A nanobody against an ATP-dependent DNA helicase

The starting design was a nanobody modelled against a largely helical surface of an ATP-dependent DNA helicase. The target sequence may represent just one domain of that protein.

Target: MAAFKTFLVETMIDNFMAKISSCQTIDGLEELEKYYDKRVKEVELKSSDDIAIRDALAGKRSEFEGDDEEQEEEF

Starting nanobody: QLQLVESGGGLVQAGGSLRLSCTASGSSDFMGWFRQGPGKEREFVAVIDTDLGATYYVDSVKGRFTISRDNAKNTLYLQMNSLKSEDTAVYYCAAIRLSGGRLYIYWGKGTRVTVSS

Here is the predicted structure of the unmutated complex.
């Protein structure tokens, strides 16, 4: 049974990353963000997995909210 | 207080089909099927995420078994097609709750599936 927990967590993470990558709408992304917030409390993720997922979510959100954010390019 | 009641087991010829059902009295994060063949350890068969609906299968049943869930009836199904003698086992419905980084599995009584030649 310990091996099943490892399998389930790893497979869940892979599936979730794929769902983020294929997400086509802001509403869909918000559902994924809500699911992730719930799941993080219930599953102790490795820091590297947590960072990777949060980066993927943020990147996808940026695609929907526009990509022209101000950077530090003033003169 | 989580109760699981399986049904649908029986005797079927190789190549045949069978559908298992499981009714749960409460909620869980995942639901699934495990099986235990004669003289073997209980093994994972299939699981479904009760929120996202994602499904996962052991390789030996991919393409032959389909897990699904009727949310309105809180009922889990396993459609088993192209059955082989190796599929003979007691099949257990399982509910899986995640809490505090721990995985808790709740088992039904099991339903027997026998596949004959």
């Amino acid at each position: 049974m310990a091996a099943f927990k490892t399998f389930l967590v790893e497979t869940m993470i892979d599936n979730f990353m794929a769902k983020i990558s294929s997400c086509q709408t802001i509403d869909g992304l918000e559902e994924l963000e809500k699911y992730y917030d719930k799941r993080v409390k219930e599953v102790e993720l490795k820091s590297s997995d947590d960072i990777a997922i949060r980066d993927a979510l943020a990147g996808k959100r940026s695609e929907f909210e526009g990509d022209d954010e101000e950077q530090e390019e003033e003169f | 207080q989580l109760q699981l009641v399986e049904s649908g087991g029986g005797l079927v010829q190789a190549g045949g089909s069978l559908r298992l059902s499981c009714t749960a009295s409460g909620s869980s994060d995942f639901m699934g099927w495990f099986r235990q063949g004669p003289g073997k350890e209980r093994e994972f068969v299939a699981v479904i995420d009760t929120d996202l609906g994602a499904t996962y299968y052991v390789d030996s049943v991919k393409g032959r078994f389909t897990i699904s869930r009727d949310n309105a009836k809180n009922t889990l199904y396993l459609q088993m097609n192209s059955l082989k003698s190796e599929d003979t086992a007691v099949y257990y419905c399982a509910a899986i709750r995640l809490s505090g980084g721990r995985l808790y599995i709740y088992w039904g009584k099991g339903t027997r599936v026998t596949v004959s030649s």

Residues are numbered sequentially along each chain, not by an antibody scheme. All structures and effects on binding here were computed, and none was measured.

The binder's F30, F34, F44, I96, L103 and W107 covered a mostly hydrophobic stretch formed by target M1, F4, K5, F7 and L8. Further along, binder Y56 lay against target T11 and N15, and binder L52 against target K19 and Y35. Three binder aspartates formed salt bridges, D29 and D49 with target R39 and D51 with target K38. Binder L98 rested on target E42 and V43, while the backbone of binder G101 hydrogen-bonded to target K5 and E42. Each trial was made on, and compared with, the best design so far, called the template.

Trial 1. When we introduced D to S at position 29, D to N at 51 and L to F at 52, we saw looser predicted binding. Binder D29 and D51 had paired with target R39 and K38, and binder L52 had leaned on target K19 and Y35. The variant could not be placed reliably. Removing two complementary charges may have hurt, but so may the bulkier ring. The starting design remained the template.

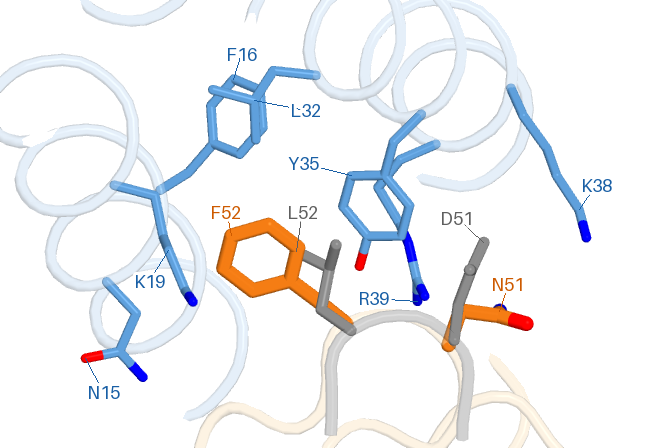
L to F at 52 and D to N at 51 near target K19, Y35 and K38, with old side chains gray, new ones orange and target residues blue. Throughout, dashed lines are the polar contacts of just the one model drawn; a bond that most other predictions lack is treated as absent in the text.

Trial 2. Introducing F to Y at position 30, D to L at 49 and D to V at 51 raised predicted binding. Binder Y30 kept the ring's contact with target L8, hydrogen-bonded to its backbone and reached target M12. Position 49 traded a hydrogen bond to target Y35 and a salt bridge to target R39 for packing against target T11 and N15. Position 51 stayed on target Y35 but lost its bridge to target K38, and binder Y56 gained a hydrogen bond to target N15. This patch may suit nonpolar side chains better than carboxylates, which are costly to bury, though no single change can take the credit. All three were carried forward.

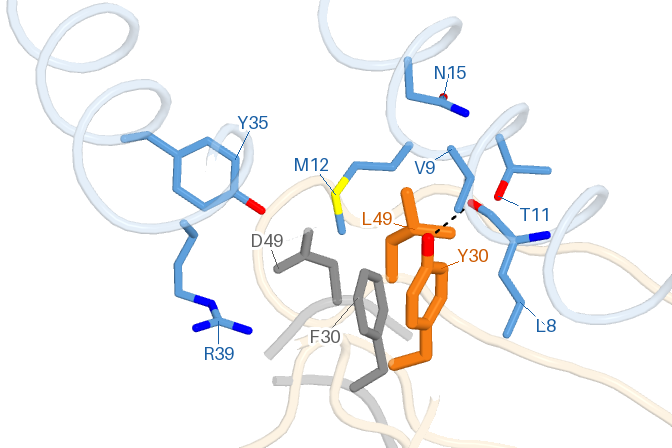
F to Y at 30 and D to L at 49 among target L8, T11, M12, N15, Y35 and R39.

Trial 3. Incorporating D to R at position 29, L to Y at 52 and G to Y at 100 sharply reduced predicted affinity. In the template, binder D29 paired with target R39, binder L52 sat against target N15, F16 and Y35, and binder G100 grazed target E42 and E44. No dependable pose emerged for the variant. An arginine facing target R39 would be expected to repel it, but that effect could not be separated from the two added rings. The template stood.

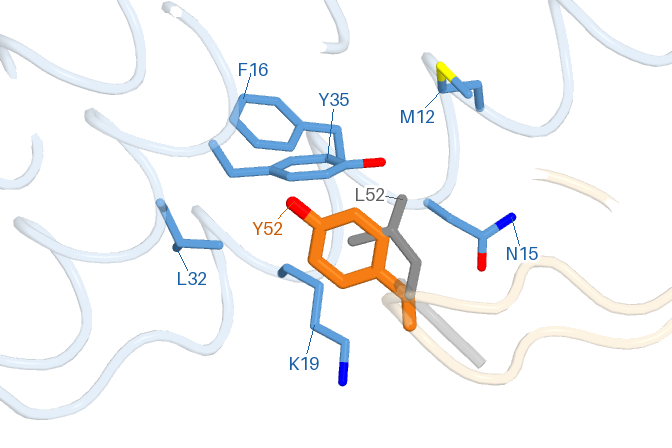
L to Y at 52, with the variant laid onto the earlier pose, near target N15, F16 and Y35.

Trial 4. With I to V at position 96, we saw looser modelled binding. Isoleucine had touched target F4 and L8, whereas the valine variant had no trustworthy placement. The contacts did not explain why one methyl group should matter so much. Isoleucine stayed.

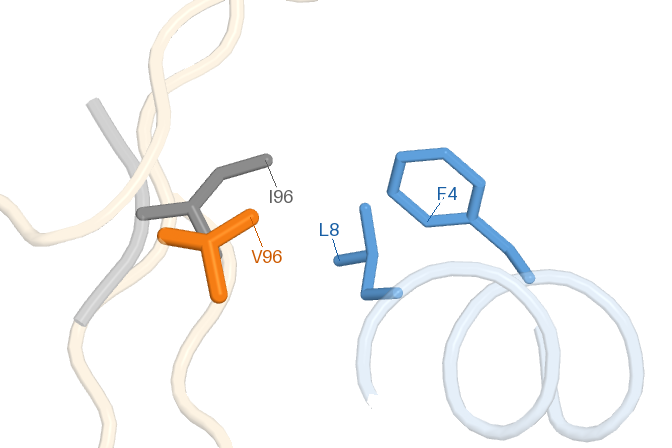
I to V at 96 beside target F4 and L8.

Trial 5. Introducing L to I at position 52 lowered computed binding. Leucine had reached target N15, F16 and Y35, and isoleucine kept only the first. Branching closer to the backbone probably left it the wrong shape to meet the two aromatic rings. A new contact between binder L98 and target V9 did not compensate, and leucine was retained.

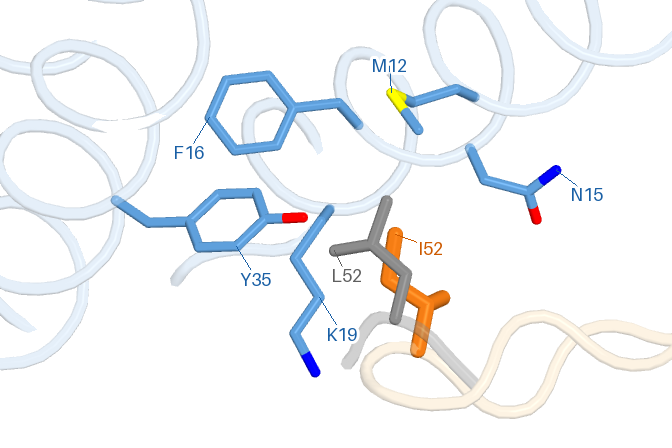
L to I at 52 beside target N15, F16 and Y35.

Trial 6. Incorporating L to F at position 98 greatly boosted predicted affinity. In the template, leucine's side chain had packed only against target V43. Phenylalanine preserved the backbone hydrogen bond to target R39 and spread across target K5, L8, V9, E42 and V43. The broad ring apparently filled a space between two helical segments that leucine had left partly open. Binder R97 now lay near the likewise positive target R39, but the variant still became the template.

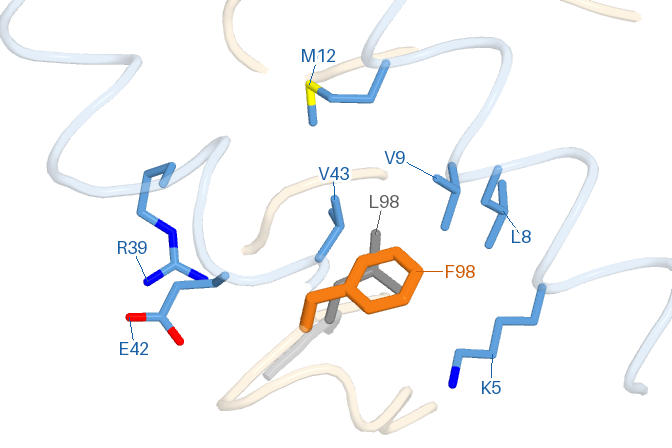
L to F at 98 among target K5, L8, V9, R39, E42 and V43.

Trial 7. When we introduced D to F at position 29, R to D at 97 and S to K at 99, predicted binding became much looser. Binder F29 lay against target M12, R39 and V43 but could not form the old salt bridge. Binder D97 removed the like charge near target R39 without finding a stable partner, and position 99 still only brushed target E42. Meanwhile binder Y30 lost target M12, and binder F98 lost both target L8 and its hydrogen bond to target R39. The new ring may have unsettled these neighbours. None of the changes was kept.

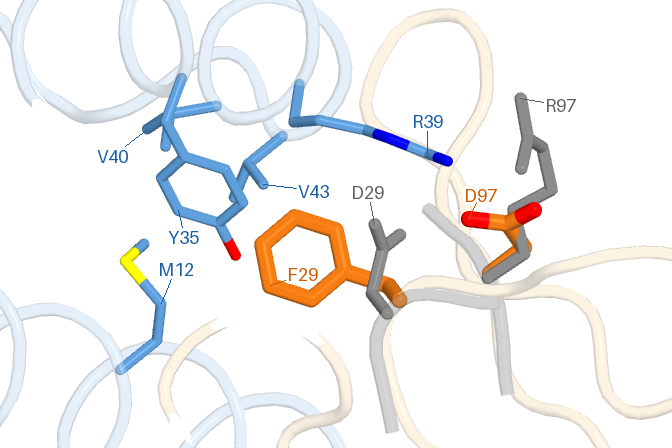
D to F at 29 and R to D at 97 near target M12, R39 and V43.

Trial 8. Introducing A to G at position 54 raised modelled binding. Alanine had simply rested against target N15, whereas glycine made a backbone hydrogen bond to it. Binder D29 also gained contact with target M12, and binder Y30 a hydrogen bond to target T11. Glycine's small size and conformational freedom probably let the loop settle closer to the helix. The change joined the template.

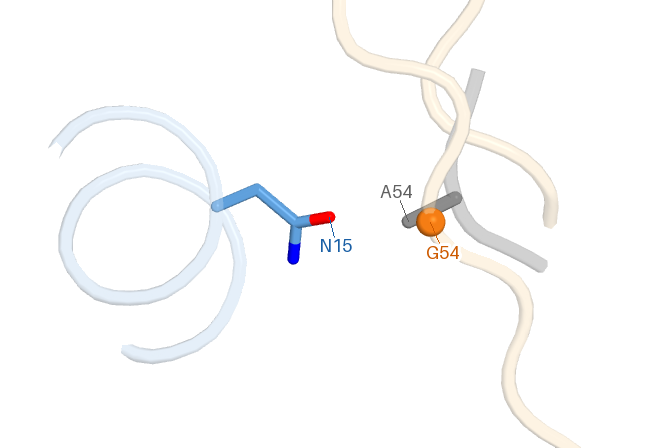
A to G at 54 beside target N15.

Trial 9. Incorporating V to Y at position 47, V to I at 51 and G to P at 101 greatly reduced computed affinity. The nanobody adopted a different pose. Position 51 moved from target Y35 to target D14, M17 and A18, and binder Y47 met target F7 and E10, where valine had scarcely reached the former. Binder P101 lost glycine's backbone hydrogen bonds to target K5 and E42. Proline, rigid and lacking an amide hydrogen, was a plausible cause, although it was not tested alone. The template was unchanged.

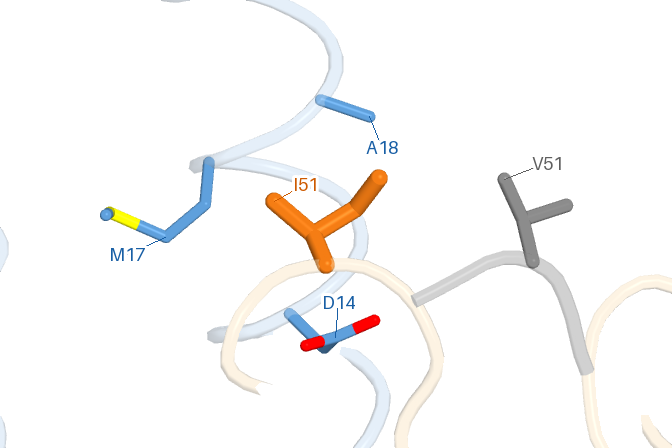
V to I at 51, with the old binder laid onto the new pose, near target D14, M17 and A18.

Trial 10. With V to L at position 47, V to A at 51 and I to V at 96, we saw looser predicted binding. Binder L47 reached target L8 and binder A51 stayed on target Y35, but binder V96 lost target F4 and only skimmed target L8. Target F4 also exchanged binder F44 for binder I105, and binder Y30 lost its hydrogen bond to target T11. The cost could not be assigned to one change, and all were dropped.

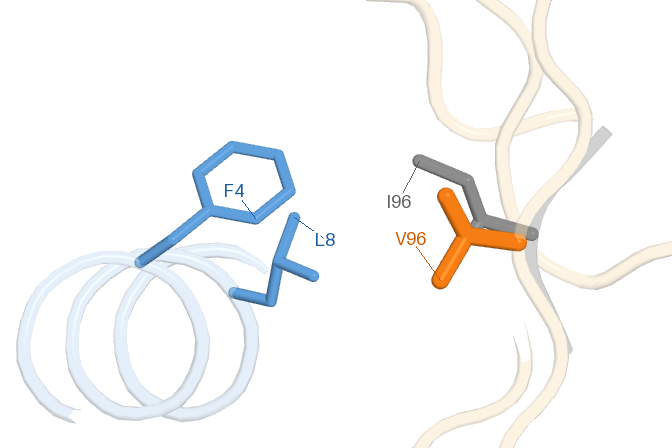
I to V at 96 with target F4 and L8.

Trial 11. Introducing G to L at position 100 lowered predicted binding. The backbone hydrogen bond to target E42 survived and binder F44 gained target F7, so the contacts offered no explanation. Perhaps this loop preferred glycine's flexibility. Glycine stayed.

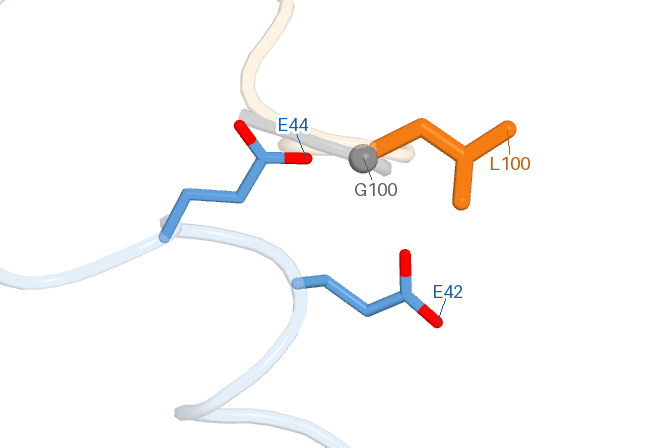
G to L at 100 beside target E42 and E44.

Trial 12. Incorporating V to I at position 51, L to M at 103 and I to V at 105 reduced modelled affinity. Binder I51 still met target Y35, but binder M103 held target K5 while losing target L8, and binder V105 largely withdrew from target M1. A few contacts formed elsewhere, yet the hydrogen bonds from binder Y30 to target T11 and from binder G54 to target N15 disappeared. Together the losses seem to have outweighed the gains, and the template stood.

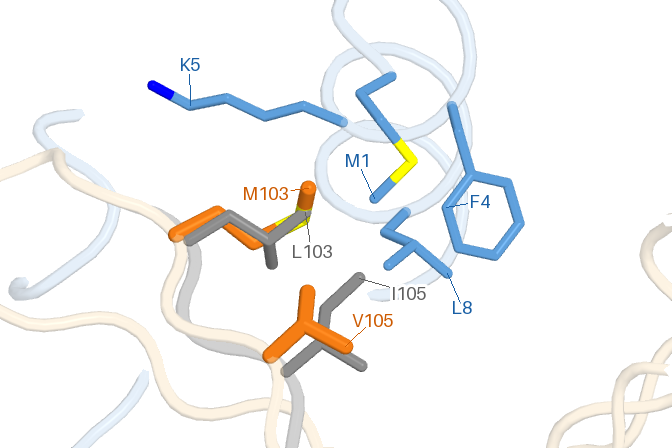
L to M at 103 and I to V at 105 near target M1, F4, K5 and L8.

Trial 13. When we introduced F to L at position 98, computed binding loosened. This reversal kept target V43 and the backbone hydrogen bond to target R39, but gave up target K5, L8, V9 and E42. It supported the idea that the ring's reach across both helical segments mattered. Phenylalanine was retained.

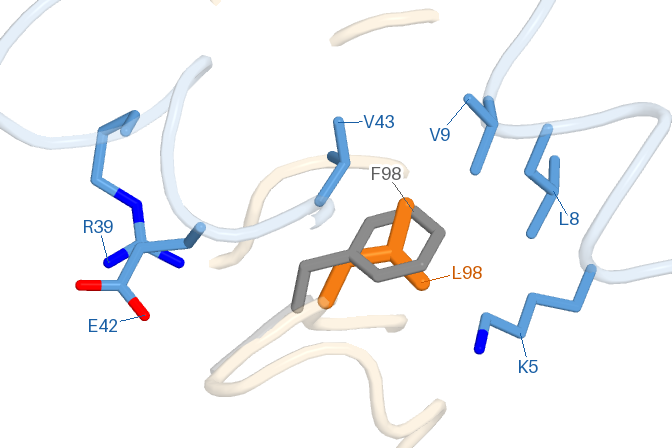
F to L at 98 among target K5, L8, V9, R39, E42 and V43.

Trial 14. Introducing L to I at position 49 lowered predicted binding. Both isomers touched target T11, M12 and N15, and the only loss was between binder D29 and target M12. That explained little, though a subtle difference in fit was possible. Leucine stayed.

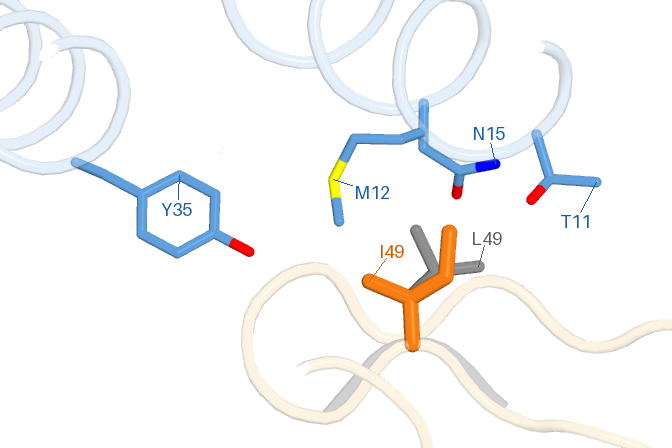
L to I at 49 beside target T11, M12 and N15.

Trial 15. Incorporating L to Y at position 52 sharply reduced expected affinity. Tyrosine kept target F16 and Y35 and added target K19 and L32, but left target N15. Binder G54 also lost its hydrogen bond to target N15, and binder L49 lost target T11, although binder Y30 and F98 gained contacts with target M12. The larger side chain may have levered its loop off the helix, a cost that new packing did not repay. The change was discarded.

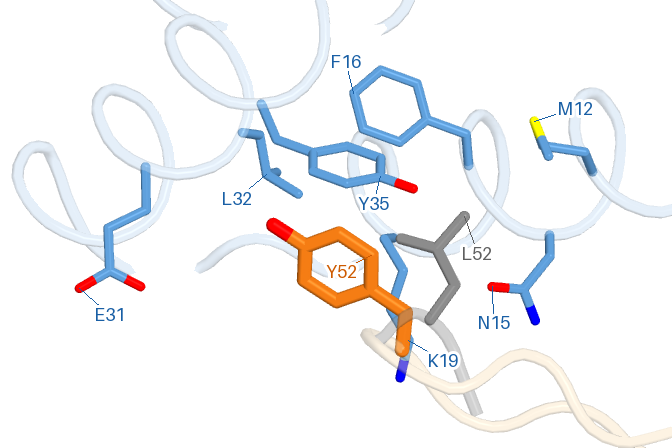
L to Y at 52 among target N15, F16, K19, L32 and Y35.

Trial 16. With I to A at position 96, predicted binding held about steady. Alanine lost target F4 and hardly reached target L8, so isoleucine's packing appeared dispensable in this template. Size alone therefore could not account for the poorer results with valine, which had been tried on an earlier template or alongside other changes. The template kept isoleucine.

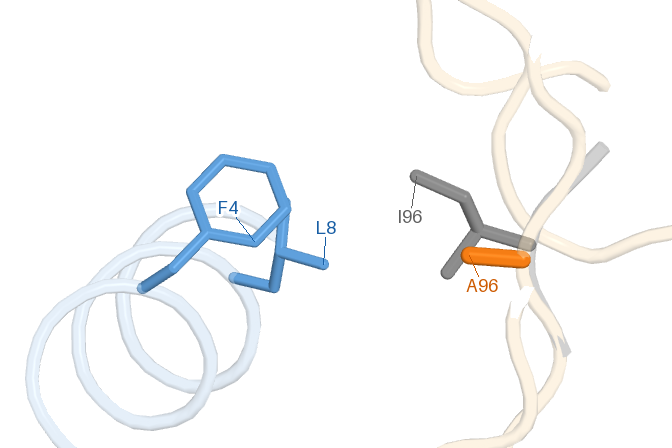
I to A at 96 beside target F4 and L8.

Trial 17. Introducing Y to R at position 30 greatly lowered modelled binding. Tyrosine had packed against target L8 and M12 while hydrogen-bonding to target T11 and the backbone of target L8. The arginine variant could not be positioned with confidence. A flexible, positive side chain was probably a poor match for a largely nonpolar site near target R39. Tyrosine stayed.

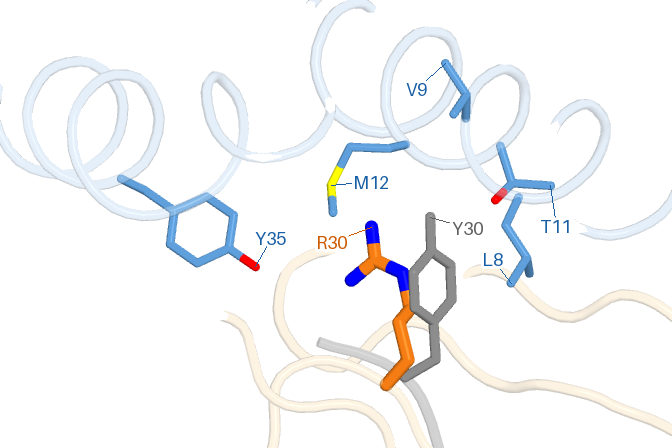
Y to R at 30, with the variant laid onto the earlier pose, near target L8, T11 and M12.

Trial 18. Incorporating Y to F at position 30, R to F at 97 and F to L at 98 greatly reduced predicted affinity. Binder F30 still covered target L8 and M12 but, lacking the hydroxyl, lost both hydrogen bonds. Binder F97 removed the like charge near target R39 yet made no lasting contact, and binder L98 lost target L8, V9 and E42. The drop was larger than for leucine at 98 alone, suggesting a further cost at 30, at 97 or at both. The template was kept.

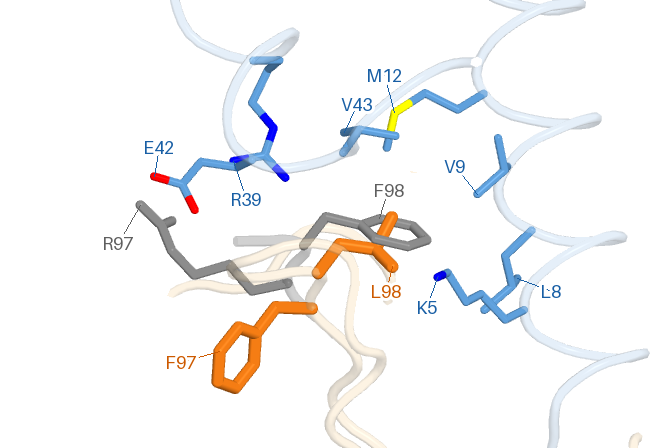
F to L at 98 and R to F at 97 near target K5, L8, V9, R39 and V43.

The best design overall came from trial 8. It carried F to Y at 30, D to L at 49, D to V at 51, A to G at 54 and L to F at 98. Its interface was modelled with confidence, and its predicted binding was far better than that of the start.

Final nanobody: QLQLVESGGGLVQAGGSLRLSCTASGSSDYMGWFRQGPGKEREFVAVILTVLGGTYYVDSVKGRFTISRDNAKNTLYLQMNSLKSEDTAVYYCAAIRFSGGRLYIYWGKGTRVTVSS

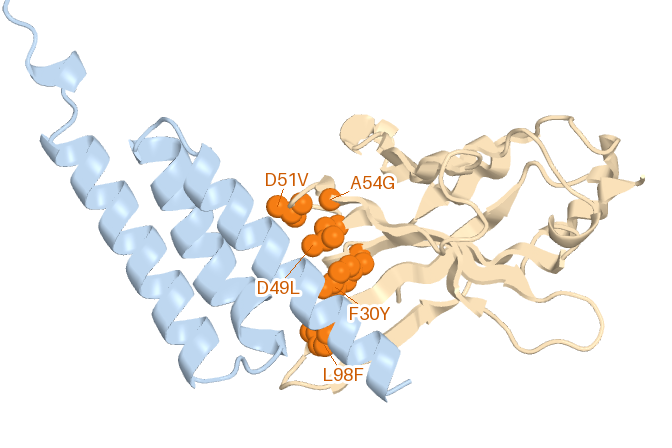
The whole final complex, with the target pale blue, the binder pale orange and side chains that differ from the start as orange spheres.

Against this target, the predictions favored two aromatic anchors on the binder: phenylalanine at 98, spanning from target K5, L8 and V9 to target E42 and V43, and tyrosine at 30, combining packing on target L8 and M12 with hydrogen bonds. Around target N15 and Y35 they favored modest aliphatic side chains, with leucine preferred to isoleucine at 49 and 52, and glycine at 54 for a close backbone approach. Valine at 51 belonged to this patch but was never tested alone. The best design also kept binder D29 paired with target R39, glycines at 100 and 101 hydrogen-bonded to target E42, and a hydrophobic cover of binder F34, F44, L103 and I105 over target M1, F4 and L8.

The predictions argued against arginine at 30, tyrosine at 52, and leucine at 98 or 100. Less certainly, because these changes came in groups, they argued against removing the acid at 29 or placing proline at 101. Position 96 gave no simple size rule. Overall, they favored extra bulk where it appeared to fill open space while leaving the surrounding hydrogen bonds intact.